Mutational analysis of a minibinder against a glutaredoxin domain-containing protein

The target is a glutaredoxin domain-containing protein from Gammaproteobacteria: MTDTKHRDPLSVQELIASSAHPVTLFSLSWCTYCHAAKQLFRQLNVACRVVELDTGEYREPVLNQRLRKELHHMTGSNTLPQVFVGAESVGGYTDTQAALRSGRLKKLLEPYAITLPAGSSR

The starting design is a 72-residue minibinder: SNEDVSEEEFEELVKKFEAKKERLIKIGKEKGDEVLLNDIAMFEQQLKDFREQGDRRGYKKVFLNFLNKFKQ

The two are predicted to dock like this:
Amino acid sequence: MTDTKHRDPLSVQELIASSAHPVTLFSLSWCTYCHAAKQLFRQLNVACRVVELDTGEYREPVLNQRLRKELHHMTGSNTLPQVFVGAESVGGYTDTQAALRSGRLKKLLEPYAITLPAGSSR
Amino acid sequence: SNEDVSEEEFEELVKKFEAKKERLIKIGKEKGDEVLLNDIAMFEQQLKDFREQGDRRGYKKVFLNFLNKFKQ
């Protein structure tokens, strides 16, 4: 039986795999921590794919609920934002800030030849 | 115009949020709508954070987003 998953991104894993950027940010348009996460990556000069779950095609209720459940399964969290570097879950905004401070975010980005600005570990 | 939020207006925003939240939670539980319930919880946390920071303008902005999202 032919696998049809290439026709449409139907999962979190497919959304991440189809991204042109190593960082994927799952977001809600009204969420202040989601805006803060976007600002953090902008300040770091790191491009990311933003997947807004409450606008466009992802707001359709059945798809939205499935993607929210999948995110919860992958991350252990029902909240947004959720940040991925490649397939690796970083977590929400607070987790991403902690990963920056600890140097973990830098290590996750190294395979993609991304260098963080000086002083960004503060 | 001035967007300052008086203590009286702030108290009214809190009262309106709590009342609408209670109604929406009831709906979410009746329909088994986990996305609705999780979204309400995130709005509540954002409002709580702004209240703890003493940021009444931020509180009002999030409250207006909440009303807009749940217009029905």

The target site comprises a loop bearing Leu28, Ser29, Trp30 and Cys31, the adjoining helical residues Thr32 and Tyr33, a helix presenting Gln65 and Arg68, and a loop from Asn78 to Leu80. The binder lays its second helix across this surface, while its third helix reaches target Trp30. All structures and effects on binding are computed by a model, not measured. Each trial mutates the working design, the best so far, and is compared with it.

Trial 1 changes binder Asp39, which lies against target Trp30 and forms a salt bridge with target Arg68, to Ser. The mutation is predicted to be severely damaging, and the binder can no longer be placed reliably. Serine is short and uncharged, so the lost pairing with Arg68 is a likely cause.

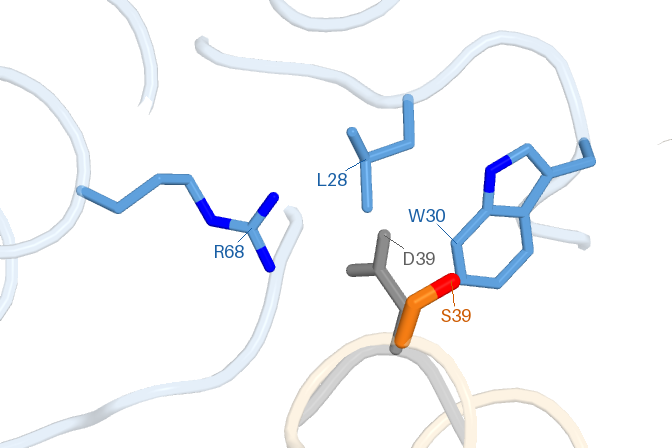
Binder Asp39 (old side chain, gray) to Ser (new, orange), overlaid on the earlier pose beside target Leu28, Trp30 and Arg68 (blue). These views use one predicted model apiece and draw its polar contacts as dashes; the text counts only contacts that most of the models share.

Trial 2 combines Glu3 to Lys in a binder loop with Glu7 to Lys and Glu22 to Ala in the first helix. None of these glutamates contacts the target consistently. The set is predicted to be tolerated but brings no gain and is not kept. The replacements also stay off the interface, which probably explains why so large a charge shift matters so little.

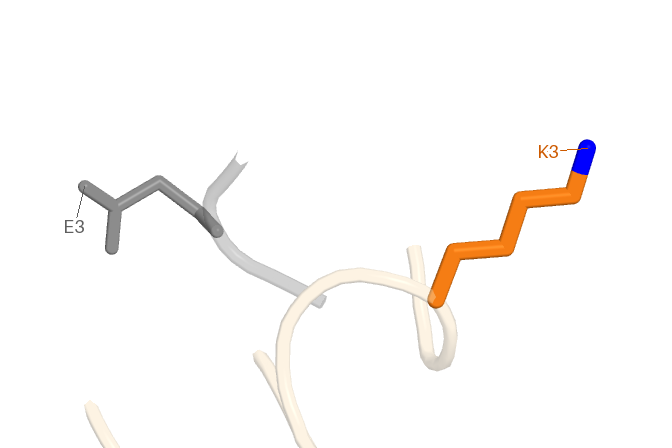
Binder Glu3 to Lys, with no target residue near enough to be drawn.

In trial 3, binder Gln46 becomes Glu. The glutamine rests on target Trp30 and Thr32 and hydrogen bonds to the backbone and side chain of Thr32. The variant ranks lower. Glutamate keeps those bonds but trades Trp30 for target Tyr33, while binder Asn38 and Asn65 gain hydrogen bonds to the target backbone at Asn78 and Trp30, respectively. The cost of partly burying a charge may outweigh these additions.

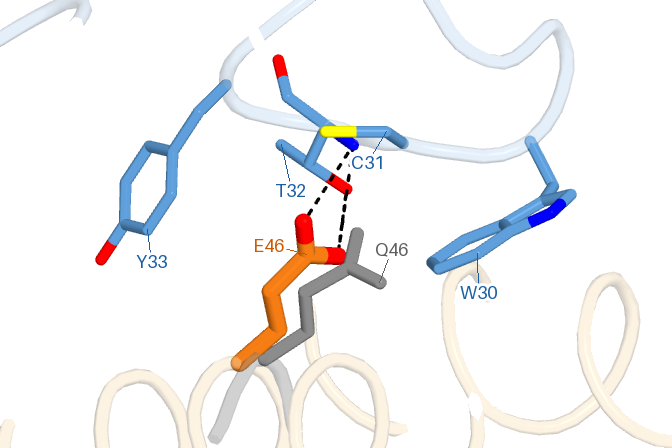
Binder Gln46 to Glu, with target Trp30, Cys31, Thr32 and Tyr33.

Trial 4 mutates binder Asp39, the partner of target Trp30 and Arg68, to Lys. This design is predicted to bind far more weakly, and no dependable complex emerges. Reversing the charge presumably turns attraction to Arg68 into repulsion.

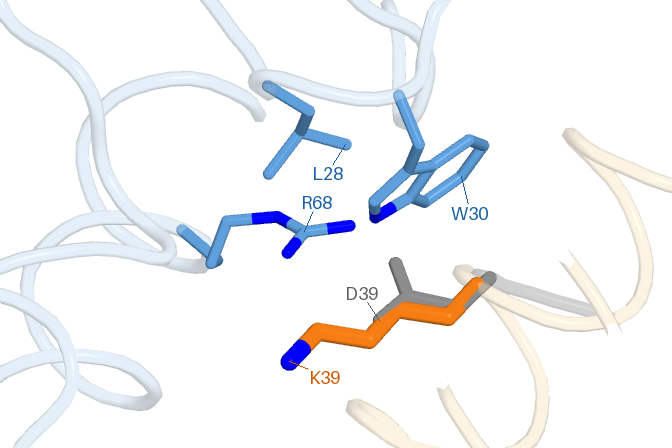
Binder Asp39 to Lys, overlaid on the earlier pose near target Leu28, Trp30 and Arg68.

Trial 5 makes three binder mutations: Phe43 to Leu, Phe50 to Tyr and Asn65 to Gln. Phe43 sits against target Trp30, whereas Phe50 only grazes target Thr32 and Asn65 only grazes Trp30. Together they are predicted to impair binding greatly, leaving the binder's position uncertain. Loss of the aromatic ring beside Trp30 is a plausible reason, although the three effects cannot be separated.

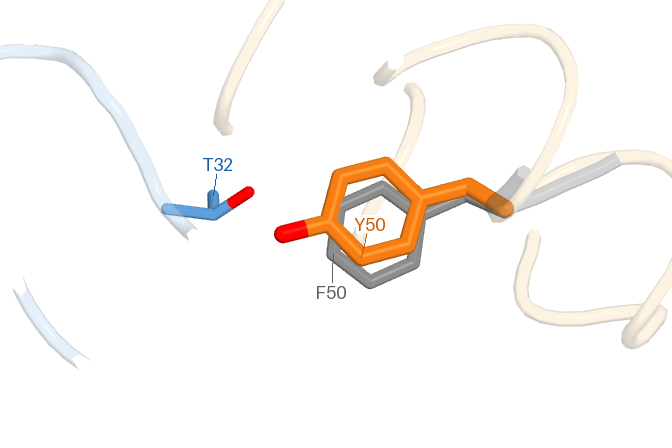
Binder Phe50 to Tyr, overlaid on the earlier pose next to target Thr32.

Trial 6 changes binder Asp39 to Tyr, Phe43 to Tyr and Asn65 to Asp. All three original residues border target Trp30, Asn65 only marginally, and Asp39 also pairs with target Arg68. The variant ranks far lower and has no well-defined binding mode. Removing the salt bridge could suffice, though added bulk and polarity around Trp30 may contribute.

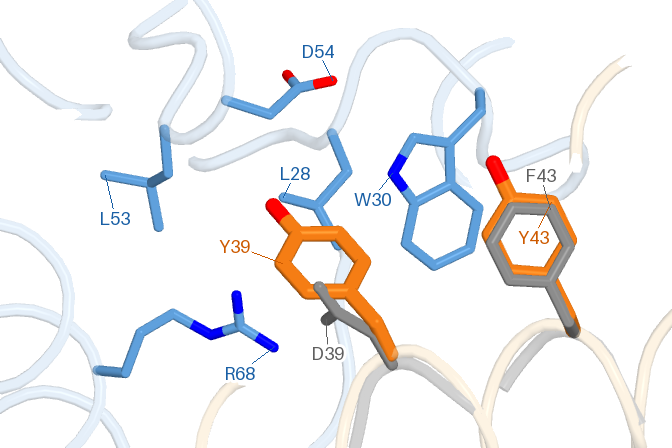
Binder Asp39 to Tyr and Phe43 to Tyr, overlaid on the earlier pose with target Leu28, Trp30, Leu53, Asp54 and Arg68.

In trial 7, binder Phe50, in faint contact with target Thr32, is mutated to His. The change is predicted to impair binding. Histidine touches Thr32 just as faintly, so the contacts do not explain the decline.

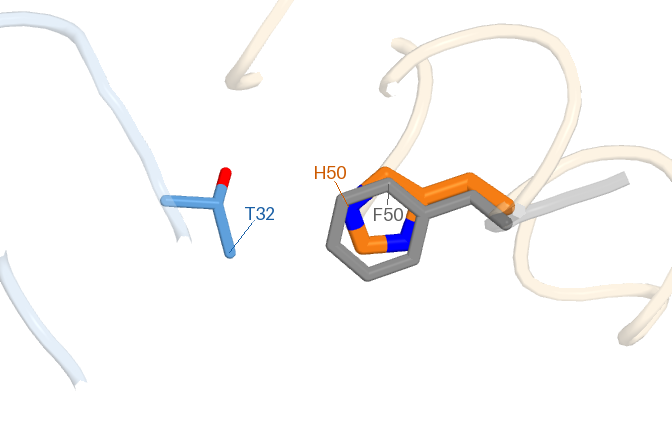
Binder Phe50 to His beside target Thr32.

Trial 8 changes binder Lys69, which leans on target Trp30 from the third helix, to Val. The mutation is predicted to be advantageous and enters the working design. Valine retains the Trp30 contact, and a compact, uncharged side chain probably suits the indole ring better here than a long, flexible lysine.

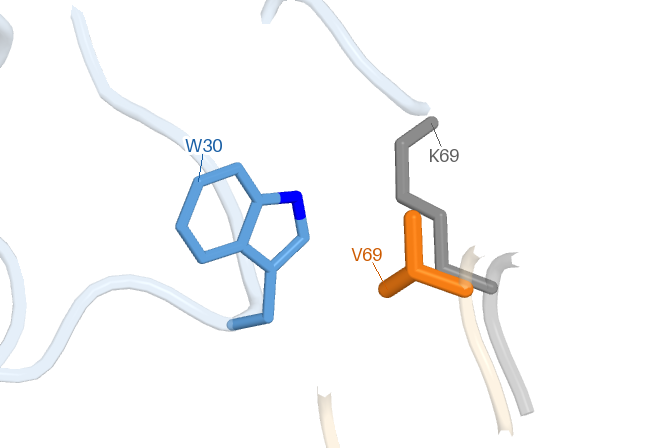
Binder Lys69 to Val beside target Trp30.

Trial 9 takes binder Phe43, another neighbor of target Trp30, to Asp. Much weaker binding is predicted. The binder adopts a different pose, in which Asp43 hydrogen bonds to target Gln65 and forms a salt bridge with target Lys69. These polar contacts appear to be a poor substitute for hydrophobic packing against the tryptophan.

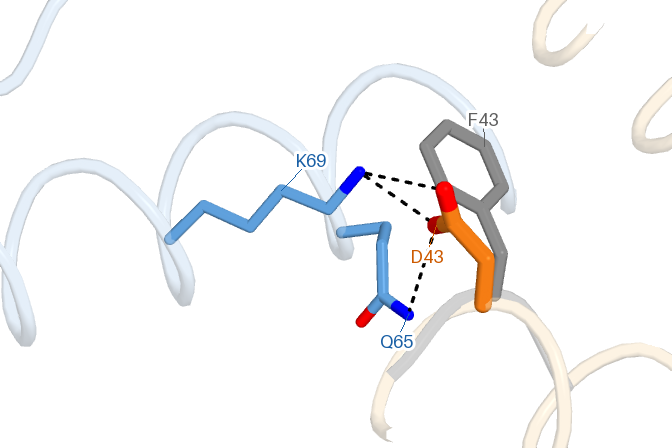
Binder Phe43 to Asp, with the earlier binder overlaid on the new pose near target Gln65 and Lys69.

Trial 10 pairs Glu34 to His with Asp39 to Glu. Binder Glu34 has no persistent target contact, while binder Asp39 engages target Trp30 and Arg68. The pair is predicted to be highly damaging, and the model cannot settle on a complex. Since glutamate preserves the charge, position 39 may also require the shorter reach of aspartate, but His34 could share the blame.

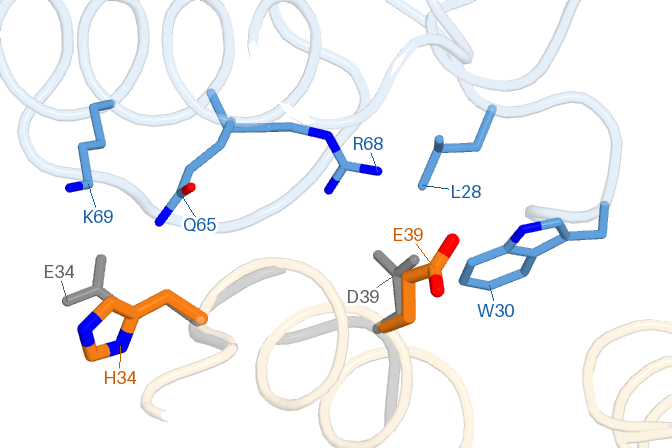
Binder Asp39 to Glu and Glu34 to His, overlaid on the earlier pose with target Leu28, Trp30, Gln65, Arg68 and Lys69.

Trial 11 mutates binder Asn38, which rests on target Asn78, to Ser, and binder Asn65, at the fringe of target Trp30, to Gln. The ranking is essentially unchanged, and the working design stays as it is. Ser38 keeps the Asn78 contact and adds a hydrogen bond to its backbone, while the new glutamine remains peripheral. Both positions seem to accept modest polar substitutions, which points to Leu43 or Tyr50 as the main problem in trial 5.

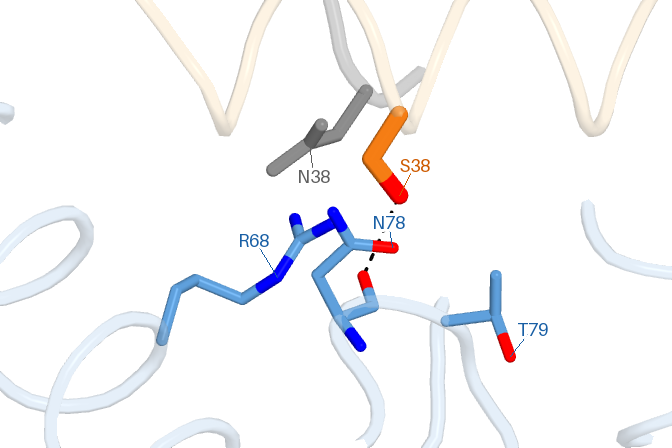
Binder Asn38 to Ser, with target Arg68, Asn78 and Thr79.

Trial 12 changes binder Asp39 to Arg and Phe43 to Met, replacing two neighbors of target Trp30, the first also the salt-bridge partner of target Arg68. The design ranks far lower and yields no trustworthy pose. Two facing arginines would likely repel, and methionine may cover the indole less well than a phenyl ring.

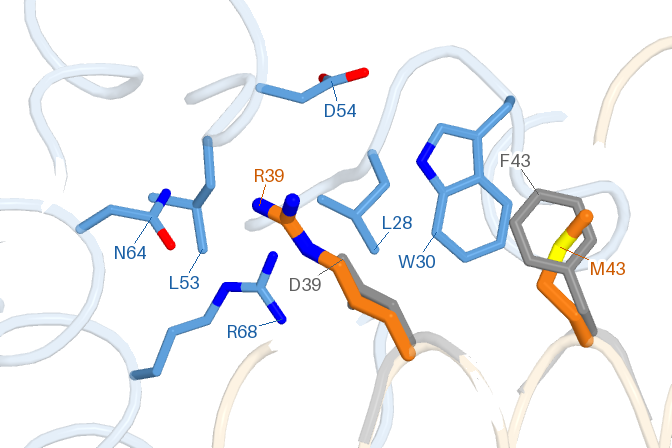
Binder Asp39 to Arg and Phe43 to Met, overlaid on the earlier pose with target residues including Leu28, Trp30 and Arg68.

In trial 13, binder Gln46, which touches and hydrogen bonds to target Thr32, becomes Ile. The variant is predicted to bind more weakly. Isoleucine contacts target Cys31, Thr32 and Tyr33, and binder Phe50 settles against Thr32. The hydrogen bonds are gone, and a short, beta-branched side chain that does not reach target Trp30 may offer too little in return.

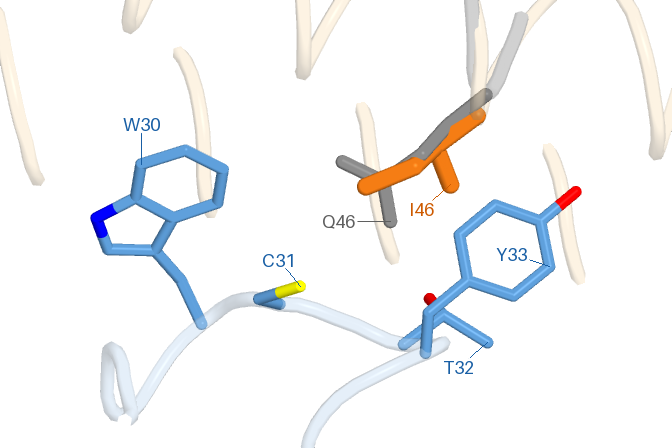
Binder Gln46 to Ile, with target Trp30, Cys31, Thr32 and Tyr33.

Trial 14 changes binder Glu34, which makes no lasting contact with the target, to Ile. This is predicted to be damaging. Ile34 likewise finds no partner, and binder Phe50 again closes on target Thr32, so direct contacts give no explanation. One possibility is a lost longer-range attraction to nearby target Lys69.

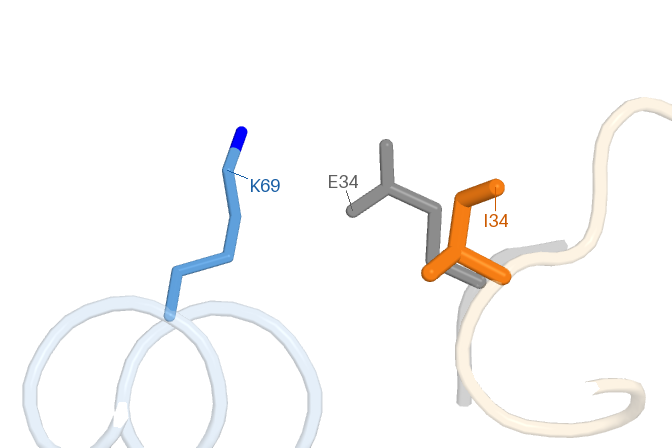
Binder Glu34 to Ile near target Lys69.

Trial 15 combines binder Glu34 to Gln with Val62 to Leu. Glu34 lies outside the contact surface, and Val62 just brushes target Thr32. The combination is predicted to impair binding severely. Gln34 remains out of contact, Leu62 skims target Trp30 and Thr32, and binder Phe50 meets Thr32. These small differences do not account for the drop, which may reflect the lost charge, the added bulk or both.

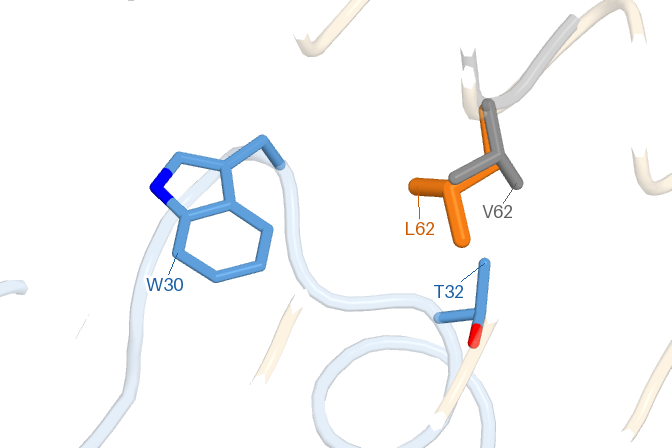
Binder Val62 to Leu, with target Trp30 and Thr32.

Trial 16 mutates binder Asp49, which hydrogen bonds to target Tyr33, to Glu, and binder Val69, which lies on target Trp30, to Leu. The result ranks much lower. Both interactions survive, and binder Met42 gains a contact with target Cys31, so no missing contact explains it. Each side chain grows by one carbon, and either might strain a close fit.

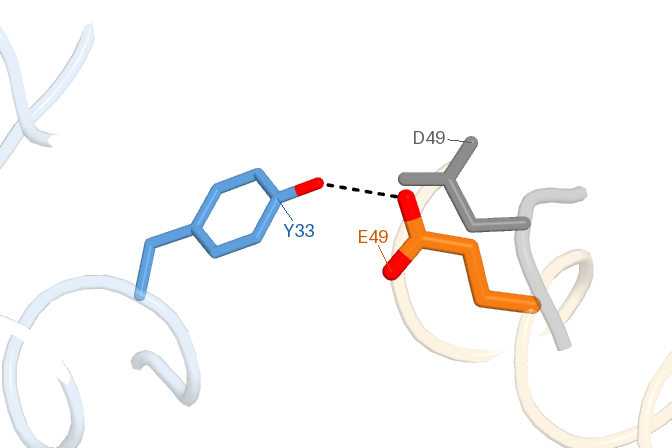
Binder Asp49 to Glu beside target Tyr33.

Trial 17 changes binder Glu7 to Lys in the first helix and Leu36 to Met in the second. Neither original residue regularly touches the target. The variant is predicted to bind more tightly and becomes the working design. The new residues also lack steady contacts. Binder Phe50 comes to rest on target Thr32, but it does so in several lower-ranking variants too, leaving the gain unexplained. Lys7 is part of the neutral set in trial 2, which hints at an indirect effect of Met36 without isolating it.

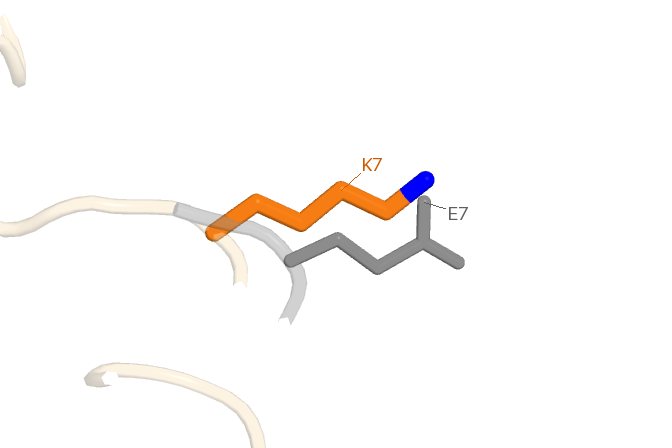
Binder Glu7 to Lys, with no target residue close enough to show.

Trial 18 introduces Asn38 to Asp, Gln46 to Met and Asn68 to Arg in the binder. Beforehand, Asn38 lies against target Asn78, Gln46 contacts target Trp30 and hydrogen bonds to target Thr32, and Asn68 has no stable partner on the target. The set is predicted to improve binding and is carried forward. Asp38 keeps the Asn78 contact, Met46 spans target Trp30, Cys31, Thr32 and Tyr33, and the binder's new Arg68 lightly touches target Ser29 and Trp30. Neutral and unbranched, methionine reaches Trp30 where glutamate and isoleucine do not, which may repay the lost hydrogen bonds. None of the three mutations is tested alone, however.

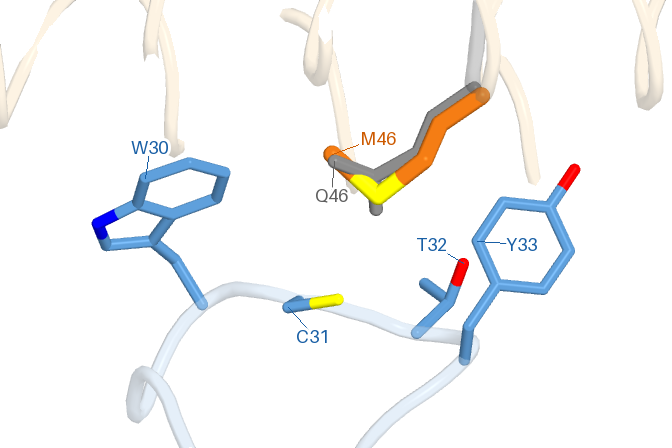
Binder Gln46 to Met, with target Trp30, Cys31, Thr32 and Tyr33.

The best design overall ranks far higher than the start and has a confidently predicted interface. It carries Glu7 to Lys, Leu36 to Met, Asn38 to Asp, Gln46 to Met, Asn68 to Arg and Lys69 to Val.

Its sequence is: SNEDVSKEEFEELVKKFEAKKERLIKIGKEKGDEVMLDDIAMFEQMLKDFREQGDRRGYKKVFLNFLRVFKQ

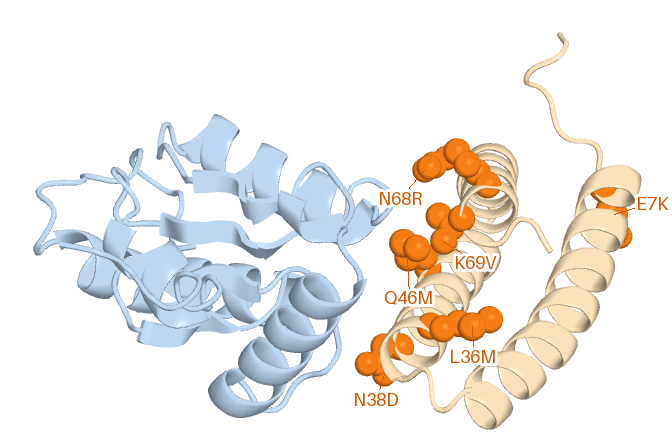
The final complex, with the target in pale blue, the binder in pale orange and side chains that differ from the start as orange spheres.

Against this target, the predictions favor a binder that surrounds target Trp30 with mostly hydrophobic side chains. On the binder, these are a phenyl ring at 43, a compact valine at 69, a long, neutral, unbranched residue at 46, and Met42, which also covers target Leu28, Thr79 and Leu80. Polar anchors flank this core, with binder Asp39 pairing with target Arg68 and binder Asp49 hydrogen bonding to target Tyr33. At the rim, binder Val35 meets target Gln65 and Arg68, binder Phe50 rests on target Thr32, and a small polar residue at binder position 38 faces target Asn78. Val35 and Met42 are never varied, so their roles are inferred from contacts alone.

The predictions argue most strongly against replacing binder Asp39 or Phe43, since every variant that alters either ranks far lower. They also disfavor glutamate or isoleucine at binder position 46, histidine at 50, lengthening 49 and 69 together, and removing Glu34, despite its lack of a steady contact. Extra hydrogen bonds do not by themselves raise a design's rank. What the predictions favor is a close, largely nonpolar fit around target Trp30, with an aspartate placed to meet target Arg68.